Client: My target is a YprB ribonuclease H-like domain-containing protein from the Parcubacteria group, and my binder is an antibody Fv.

Target sequence: MPNGMRKIVFDIETKNFLSEVEKIDLALVAIHDSLTDSYSSYLEEDLAKLWPILERADMLIGFNSDHFDIPILNKYYPGDLTKIKSLDILKEIKDSYGRRMRLRRAT

Starting design: VH: QVQLQESGPGLVKPSETLSLTCTVSGYSTISENKWNWIRQPFGKGLEWMGYIDSYGITNFNPSLKNRVTISRDTSKNQFSLKLSSVTAADTAVYYCARLSPPGYFDYWGQGTTVTVSS VL: DIQMTQSPSSLSASVGDRVTITCRASQDIYDYLNWYQQKPGKAPKLLIYYADELESGVPSRFSGSGSGTDYTFTISSLQPEDIATYFCQQRRNSHLTFGGGTKLEIK

Here is the predicted structure of the unmutated complex.
Amino acid sequence: MPNGMRKIVFDIETKNFLSEVEKIDLALVAIHDSLTDSYSSYLEEDLAKLWPILERADMLIGFNSDHFDIPILNKYYPGDLTKIKSLDILKEIKDSYGRRMRLRRAT
Amino acid sequence: QVQLQESGPGLVKPSETLSLTCTVSGYSTISENKWNWIRQPFGKGLEWMGYIDSYGITNFNPSLKNRVTISRDTSKNQFSLKLSSVTAADTAVYYCARLSPPGYFDYWGQGTTVTVSS
Amino acid sequence: DIQMTQSPSSLSASVGDRVTITCRASQDIYDYLNWYQQKPGKAPKLLIYYADELESGVPSRFSGSGSGTDYTFTISSLQPEDIATYFCQQRRNSHLTFGGGTKLEIK
Repeated sequence: MPNGMRKIVFDIETKNFLSEVEKIDLALVAIHDSLTDSYSSYLEEDLAKLWPILERADMLIGFNSDHFDIPILNKYYPGDLTKIKSLDILKEIKDSYGRRMRLRRAT
Repeated sequence: QVQLQESGPGLVKPSETLSLTCTVSGYSTISENKWNWIRQPFGKGLEWMGYIDSYGITNFNPSLKNRVTISRDTSKNQFSLKLSSVTAADTAVYYCARLSPPGYFDYWGQGTTVTVSS
Repeated sequence: DIQMTQSPSSLSASVGDRVTITCRASQDIYDYLNWYQQKPGKAPKLLIYYADELESGVPSRFSGSGSGTDYTFTISSLQPEDIATYFCQQRRNSHLTFGGGTKLEIK
């Protein structure tokens, strides 16, 4: 939509699986760009092509992304990704589910 | 606006650990942005040493690898550099600097000279 | 790592002269290049970002151009207050690197 918000849905794959986010190494980033209605993926060596897309986004959308994807990706980004508006779907689901559980018990 | 000030000993003996602190004041907190150490040997270019980010995650120049540690104290709005096993080659002016969200150094300290000498 | 080769290392010119400084990257940096001015005894100051974007408050006699691996910084008419060392800096990746600098003096 020309007047719509540009949303980038993103997900990362990692080379390892560790509890300490700072030690996790990025393998690739996959995105869907609402502006172009297209899917693309970026290996570590291609990240420079990704940054302009993220920088121009109105919102980044991911799953558990505020605690996992963003901190990992921010290690590679020569700026600060936390300044781009982010919607973490897992966080939104947990908040919504918690409200419904409380309402059900009150009744 | 934002002010950065380096502090620490100006003289360090070879093989010891260089230790500096950057105090951030004004309209900024070290819980946001990336906070960097950059050094400049006398009459030479600038060398990025590393940063600490808003998550407390660090990233270091590979050429300095296991000699560099960067930490922060959010209650004092400070971040610190430790450089182990120093030699005369580590003699430089040391700057602390903020990396702006779009990726340039927008605020710098005045710099502090550290001399490595016996 | 991305090596930045800056030339010349020093330059002497007269007031009113056109001054040109170049930086070459060891690989494509996709216009992710900043130019800084450093006056003696002072910390660097940003002049130009994203290869050709003038920072707010910077005089229009300063300009940047280039693409790929080859970038140019120009002062169209040198002024006495432009005595400084000039640095380029790449931000293609999070391992930030600087050019070796160009010391500019007035004849």

How does the antibody sit?

Consultant: Every structure and binding effect here comes from calculation rather than experiment. H: and L: mark the heavy and light chains, target residues have no prefix, and numbering is sequential along each chain.

The antibody surrounds the target loop from Tyr77 to Asp80. H:Lys34 hydrogen-bonds to the backbone of Asn74, Tyr77 and Gly79. Salt bridges join H:Glu32 to Lys83 and L:Arg91 to Glu55. H:Tyr55 and H:Ile57 rest against neighboring helices, while L:Tyr30 and L:Tyr32 cover the area around Ala48.

Client: What does the first round, H:Ile57Leu + L:Tyr32Val, do?

Consultant: It is predicted to diminish binding greatly. H:Ile57 touches Val21, Glu22 and Lys75, whereas leucine keeps only Lys75. Valine loses the tyrosine's hydrogen bond to the Ala48 backbone and scarcely reaches Ala48 or Pro52. Poorer packing at either site could be responsible.

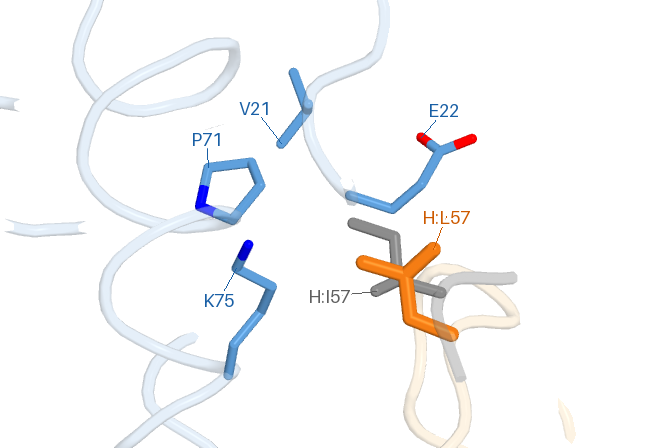
H:Ile57Leu is shown near Val21, Glu22 and Lys75, with the old side chain gray, the new one orange and target residues blue. The close-ups each come from a single predicted structure, whose polar contacts are dashed; some don't hold up in repeat predictions, and the text doesn't count them.

Client: And H:Asn59Pro + L:Tyr32Lys?

Consultant: Predicted binding is reduced. Proline cannot donate the hydrogen bond that H:Asn59 gives the Lys75 backbone, and lysine abandons the tyrosine's hold on Ala48 and Pro52. Neither new residue settles against the target.

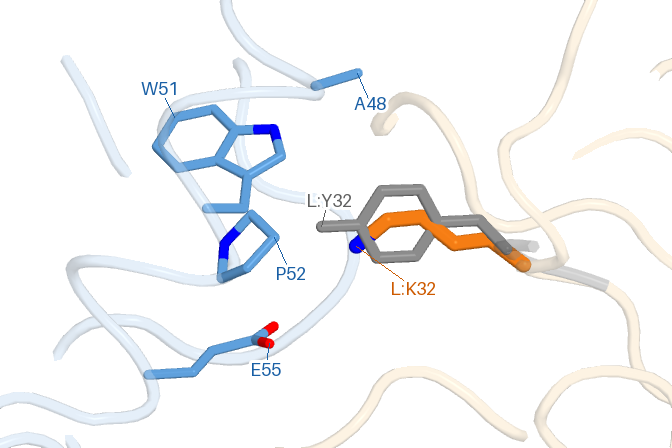
L:Tyr32Lys is shown with Ala48, Trp51, Pro52 and Glu55.

Client: What about H:Asn33His + L:Tyr32Met + L:Arg91Trp?

Consultant: The calculation disfavors it. Histidine keeps the backbone hydrogen bond to Asp80 and adds contact with Lys83. Methionine lies against Ala48, Trp51 and Pro52 without the tyrosine's hydrogen bond. Tryptophan still touches Pro78 but loses the arginine's bond to that backbone and its Glu55 salt bridge. The polar losses may outweigh the added packing.

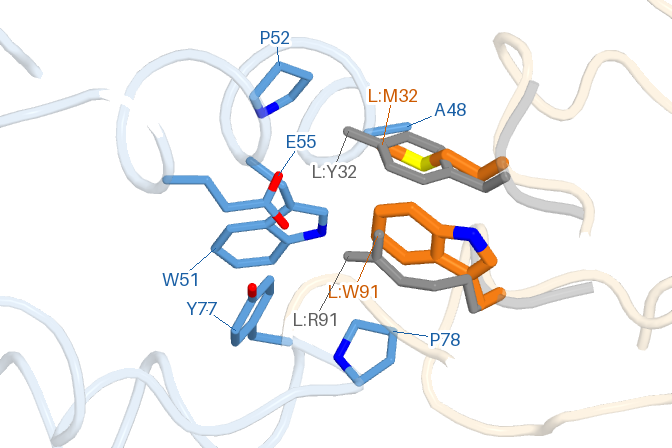
L:Tyr32Met and L:Arg91Trp appear beside Ala48, Pro52, Glu55 and Pro78.

Client: How does H:Asn33Trp fare alone?

Consultant: It is predicted to boost binding, and this design replaces the start as the incumbent, the best so far. The backbone hydrogen bond to Asp80 gives way to packing against Lys83. A broad ring probably suits that lysine's long hydrocarbon stem, enough to offset hydrogen bonds also lost at H:Tyr51 and L:Arg91.

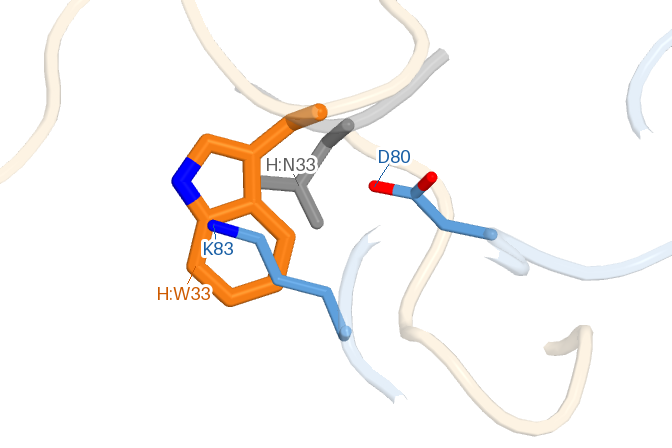
H:Asn33Trp is shown with Asp80 and Lys83.

Client: From there, H:Trp33Asp + L:Asp31Tyr?

Consultant: Predicted binding is sharply reduced. Aspartate trades the ring's packing for a salt bridge with Lys83 and a backbone hydrogen bond to Asp80, but brings its negative charge close to Asp80. H:Pro101 also loses its backbone bond there. Position L:31 has no stable contact either way, so I suspect repulsion and lost packing at H:33.

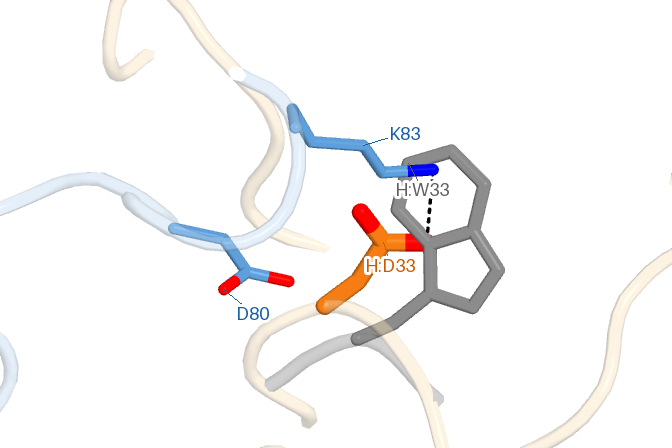
H:Trp33Asp appears beside Asp80 and Lys83.

Client: What happens with H:Asp53Tyr + H:Ser100Leu + L:Asn93Ile?

Consultant: The combination is computed to be strongly unfavorable. The original residues only graze the target, and the variant cannot be placed on it reliably, so contacts offer no explanation.

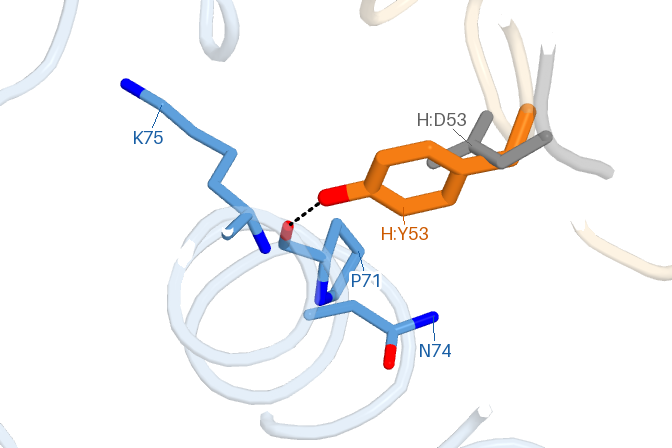
H:Asp53Tyr is shown with Pro71, Asn74 and Lys75.

Client: And L:Arg92Lys?

Consultant: Predicted binding is essentially unchanged. Both long, positive side chains lean on Ala48, apparently doing the same job. The incumbent keeps arginine.

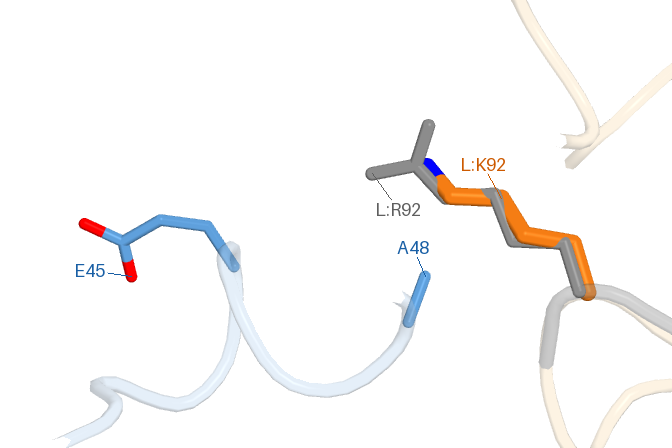
L:Arg92Lys appears near Glu45 and Ala48.

Client: How about H:Pro101Phe + L:Ser94Ala?

Consultant: The pair is favored by the calculation and joins the incumbent. Phenylalanine preserves proline's backbone hydrogen bonds with Tyr77 and Asp80 while extending its packing from Lys83 to Glu55 and Ile84. Alanine stays against Tyr76 but gives up serine's bond to the Lys75 backbone. The ring's wider coverage is a plausible cause, though neither substitution is tested alone.

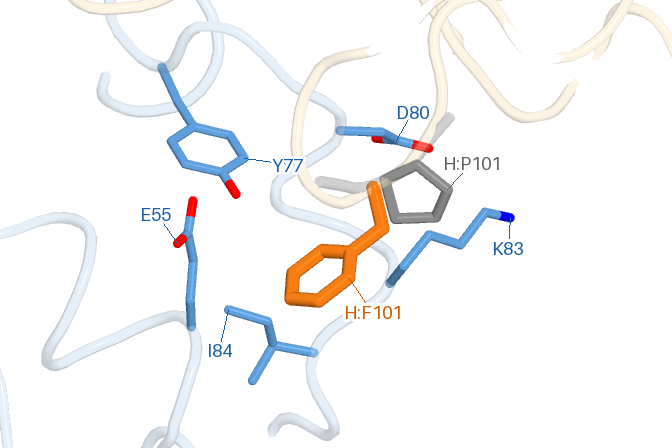
H:Pro101Phe is shown among Glu55, Tyr77, Asp80, Lys83 and Ile84.

Client: What comes of H:Leu99Val + L:Tyr32Leu + L:Leu96Ile?

Consultant: Predicted binding is improved, and all three are carried forward. Valine withdraws from Gly79, while isoleucine turns a glancing contact with Pro78 into a closer fit. L:Leu32 retains Ala48 packing but loses the hydrogen bond and the contact with Pro52, which L:Tyr50 now covers. This repacking may explain the gain. L:Tyr32 is evidently replaceable in this setting, although earlier combinations removing it are disfavored.

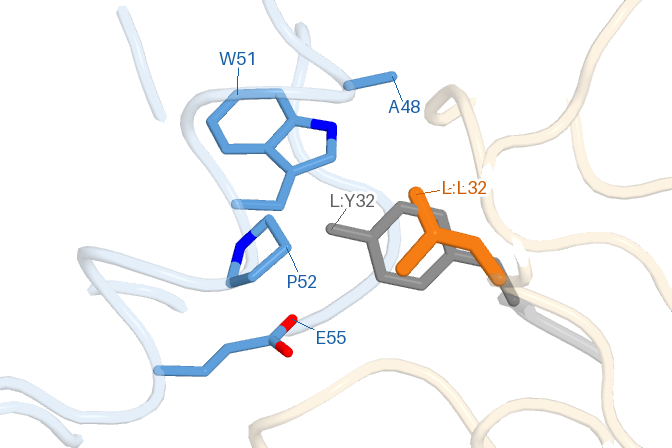
L:Tyr32Leu appears with Ala48, Trp51, Pro52 and Glu55.

Client: What does L:Asn93Trp do?

Consultant: It leaves predicted binding about the same, so asparagine stays. Both residues merely brush Tyr76 and Pro78, and the extra bulk finds no new partner.

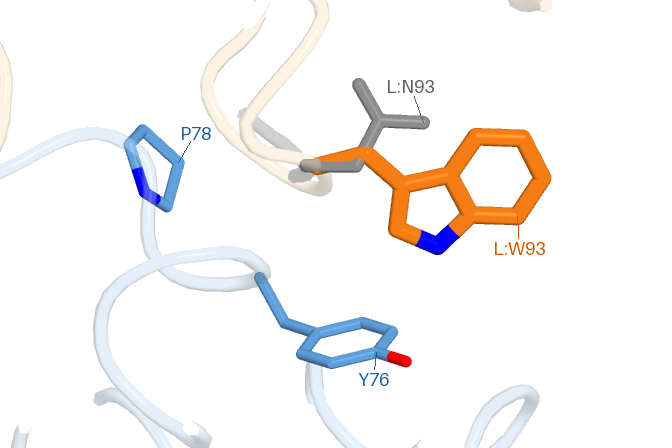
L:Asn93Trp is shown near Tyr76 and Pro78.

Client: And the round with H:Lys34Trp + H:Tyr55Trp + L:Asn93Tyr?

Consultant: It is heavily disfavored by the calculation. H:Trp34 touches Asn74, Gly79 and Asp80 but loses lysine's hydrogen bonds to the target backbone. H:Trp55 adds contact with Ile70 and Asn74, H:Ile57 loses Val21 and Lys75, and L:Tyr93 remains peripheral. Lysine's ammonium group suits a cluster of backbone carbonyls, and extra ring surface probably cannot replace it.

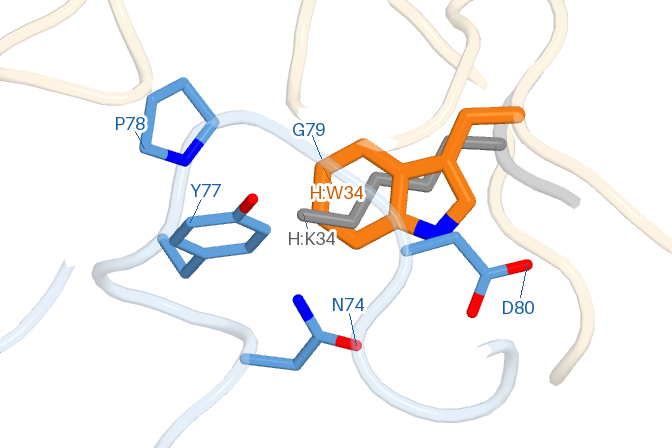
H:Lys34Trp appears beside Asn74, Tyr77, Gly79 and Asp80.

Client: What about H:Glu32Asp?

Consultant: It is computed to be roughly neutral. The shorter acid keeps the Lys83 salt bridge and comes near the like-charged Asp80 without evident cost, so such proximity is not always harmful. The incumbent retains glutamate.

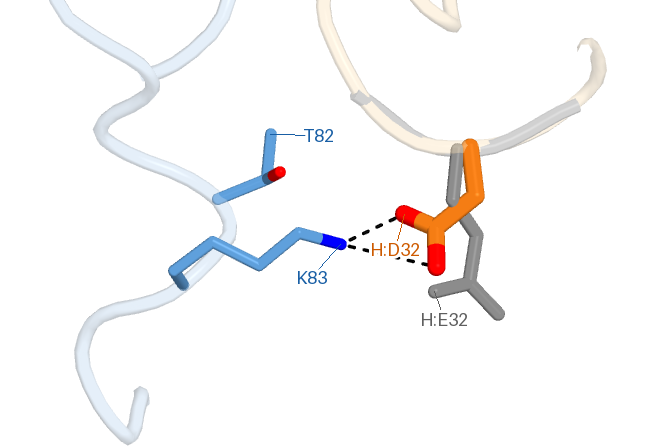
H:Glu32Asp is shown with Thr82 and Lys83.

Client: And H:Tyr55Phe?

Consultant: Predicted binding is practically unchanged, and tyrosine stays. Either ring rests on Pro71 and Thr82, suggesting that the hydroxyl contributes little.

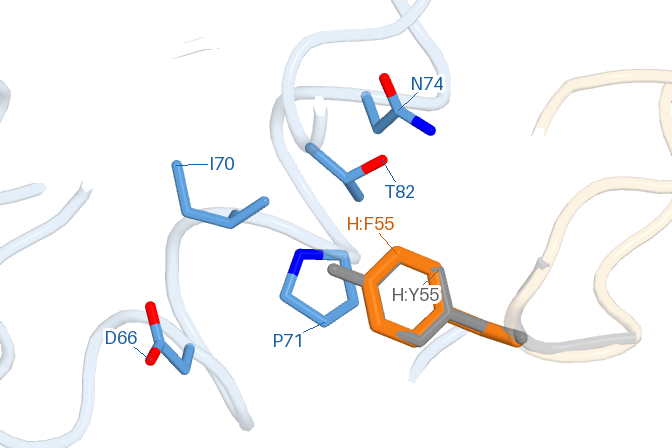
H:Tyr55Phe appears with Ile70, Pro71, Asn74 and Thr82.

Client: How does H:Asp53Leu + H:Ser54Leu + L:Arg91Val fare?

Consultant: It is predicted to diminish binding severely. In the incumbent, H:Asp53 and H:Ser54 only skim Asn74 and Thr82, respectively, while L:Arg91 engages Glu55 and Pro78. The variant has no trustworthy bound arrangement to inspect. Valine cannot form the salt bridge, but the heavy-chain substitutions may matter too.

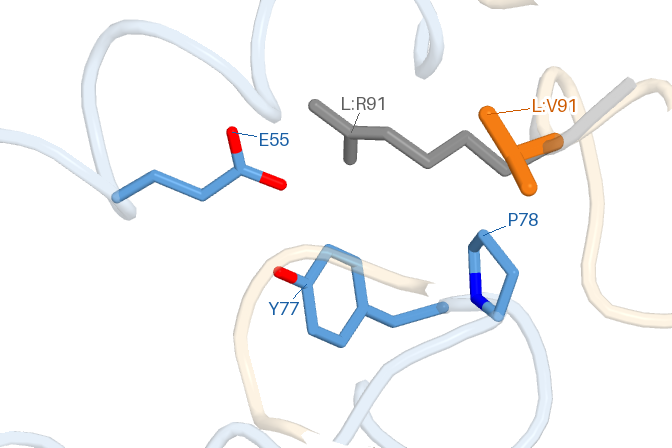
L:Arg91Val is shown with Glu55, Tyr77 and Pro78.

Client: What happens with H:Tyr55His + H:Phe101Asp + L:Arg91Tyr?

Consultant: Predicted binding is greatly reduced. Histidine keeps Pro71 but loses Thr82. Aspartate hydrogen-bonds to the Asp80 backbone but forfeits phenylalanine's packing against Glu55, Lys83 and Ile84. Tyrosine touches Pro78 without the Glu55 salt bridge. Any of these losses could contribute.

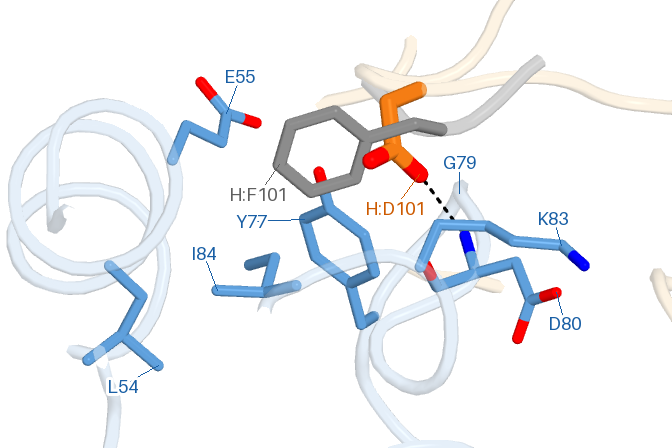
H:Phe101Asp appears among Glu55, Asp80, Lys83 and Ile84.

Client: And H:Ile57His + H:Gly103Leu + L:Arg91His?

Consultant: This set is computed to be highly unfavorable. Leucine reaches Glu55, Tyr77 and Pro78, where glycine offers almost no contact, yet H:Phe101 loses its backbone bonds with Tyr77 and Asp80, perhaps because the bulk shifts its loop. H:His57 keeps only Glu22, and L:His91 retains Pro78 but lacks the salt bridge.

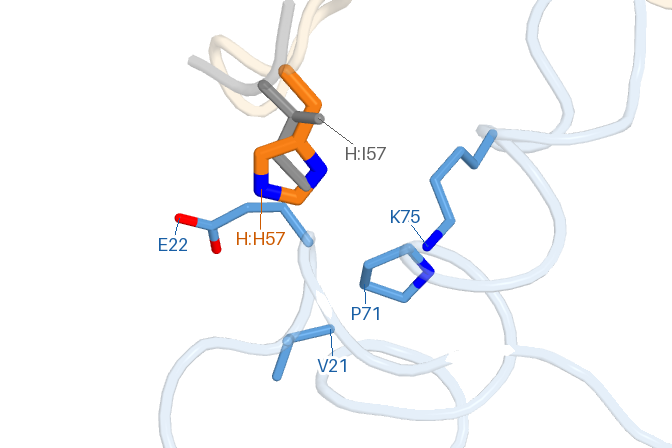
H:Ile57His is shown near Val21, Glu22 and Lys75.

Client: What about H:Tyr55Phe + L:Tyr30Ile?

Consultant: The calculation shows no clear preference, so the incumbent stands. Phenylalanine again covers Pro71 and Thr82, and isoleucine maintains the contact with Ala48 and Lys49, which apparently needs no aromatic ring.

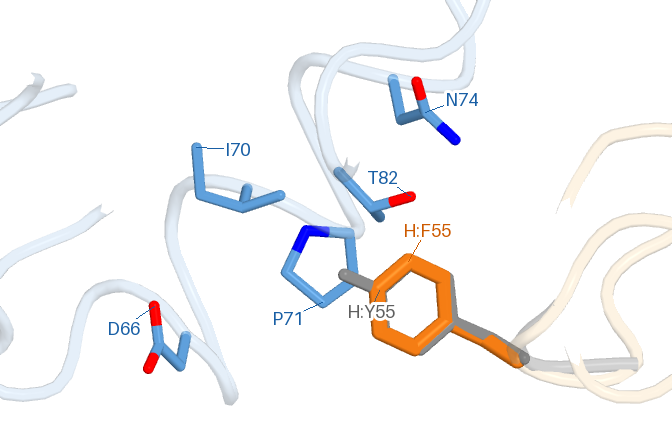
H:Tyr55Phe is shown beside Ile70, Pro71, Asn74 and Thr82.

Client: Which design is best overall?

Consultant: The one carrying H:Asn33Trp + H:Leu99Val + H:Pro101Phe + L:Tyr32Leu + L:Ser94Ala + L:Leu96Ile. Its predicted binding is much improved over the start, and its interface is modelled with confidence.

Final design: VH: QVQLQESGPGLVKPSETLSLTCTVSGYSTISEWKWNWIRQPFGKGLEWMGYIDSYGITNFNPSLKNRVTISRDTSKNQFSLKLSSVTAADTAVYYCARVSFPGYFDYWGQGTTVTVSS VL: DIQMTQSPSSLSASVGDRVTITCRASQDIYDLLNWYQQKPGKAPKLLIYYADELESGVPSRFSGSGSGTDYTFTISSLQPEDIATYFCQQRRNAHITFGGGTKLEIK

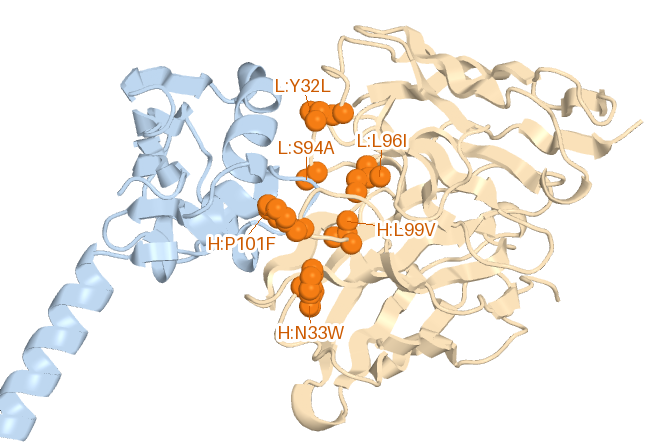
The whole final complex shows the target in pale blue, the binder in pale orange and the side chains that differ from the start as orange spheres.

Client: So what does this target want from a binder?

Consultant: The predictions favor aromatic packing around Lys83, from tryptophan at H:33 and phenylalanine at H:101, with the latter's backbone bonds to Tyr77 and Asp80 intact. Only the tryptophan's benefit is isolated. They also favor keeping lysine at H:34 for the target backbone, arginine at L:91 for Glu55, and isoleucine at H:57 for Val21, Glu22 and Lys75. Every variant replacing one of these is disfavored, though always alongside other substitutions.

Nonpolar side chains at L:32 and L:96 serve Ala48 and Pro78 in the favored design. Elsewhere there is latitude: either acid at H:32, tyrosine or phenylalanine at H:55, tyrosine or isoleucine at L:30, and arginine or lysine at L:92.

The calculations argue against an acid at H:33 beside Asp80, and for caution with bulky hydrophobic residues at H:53, a feature of both variants that cannot be placed reliably. Above all, they disfavor adding bulk at the expense of the polar contacts at H:34, H:101 and L:91.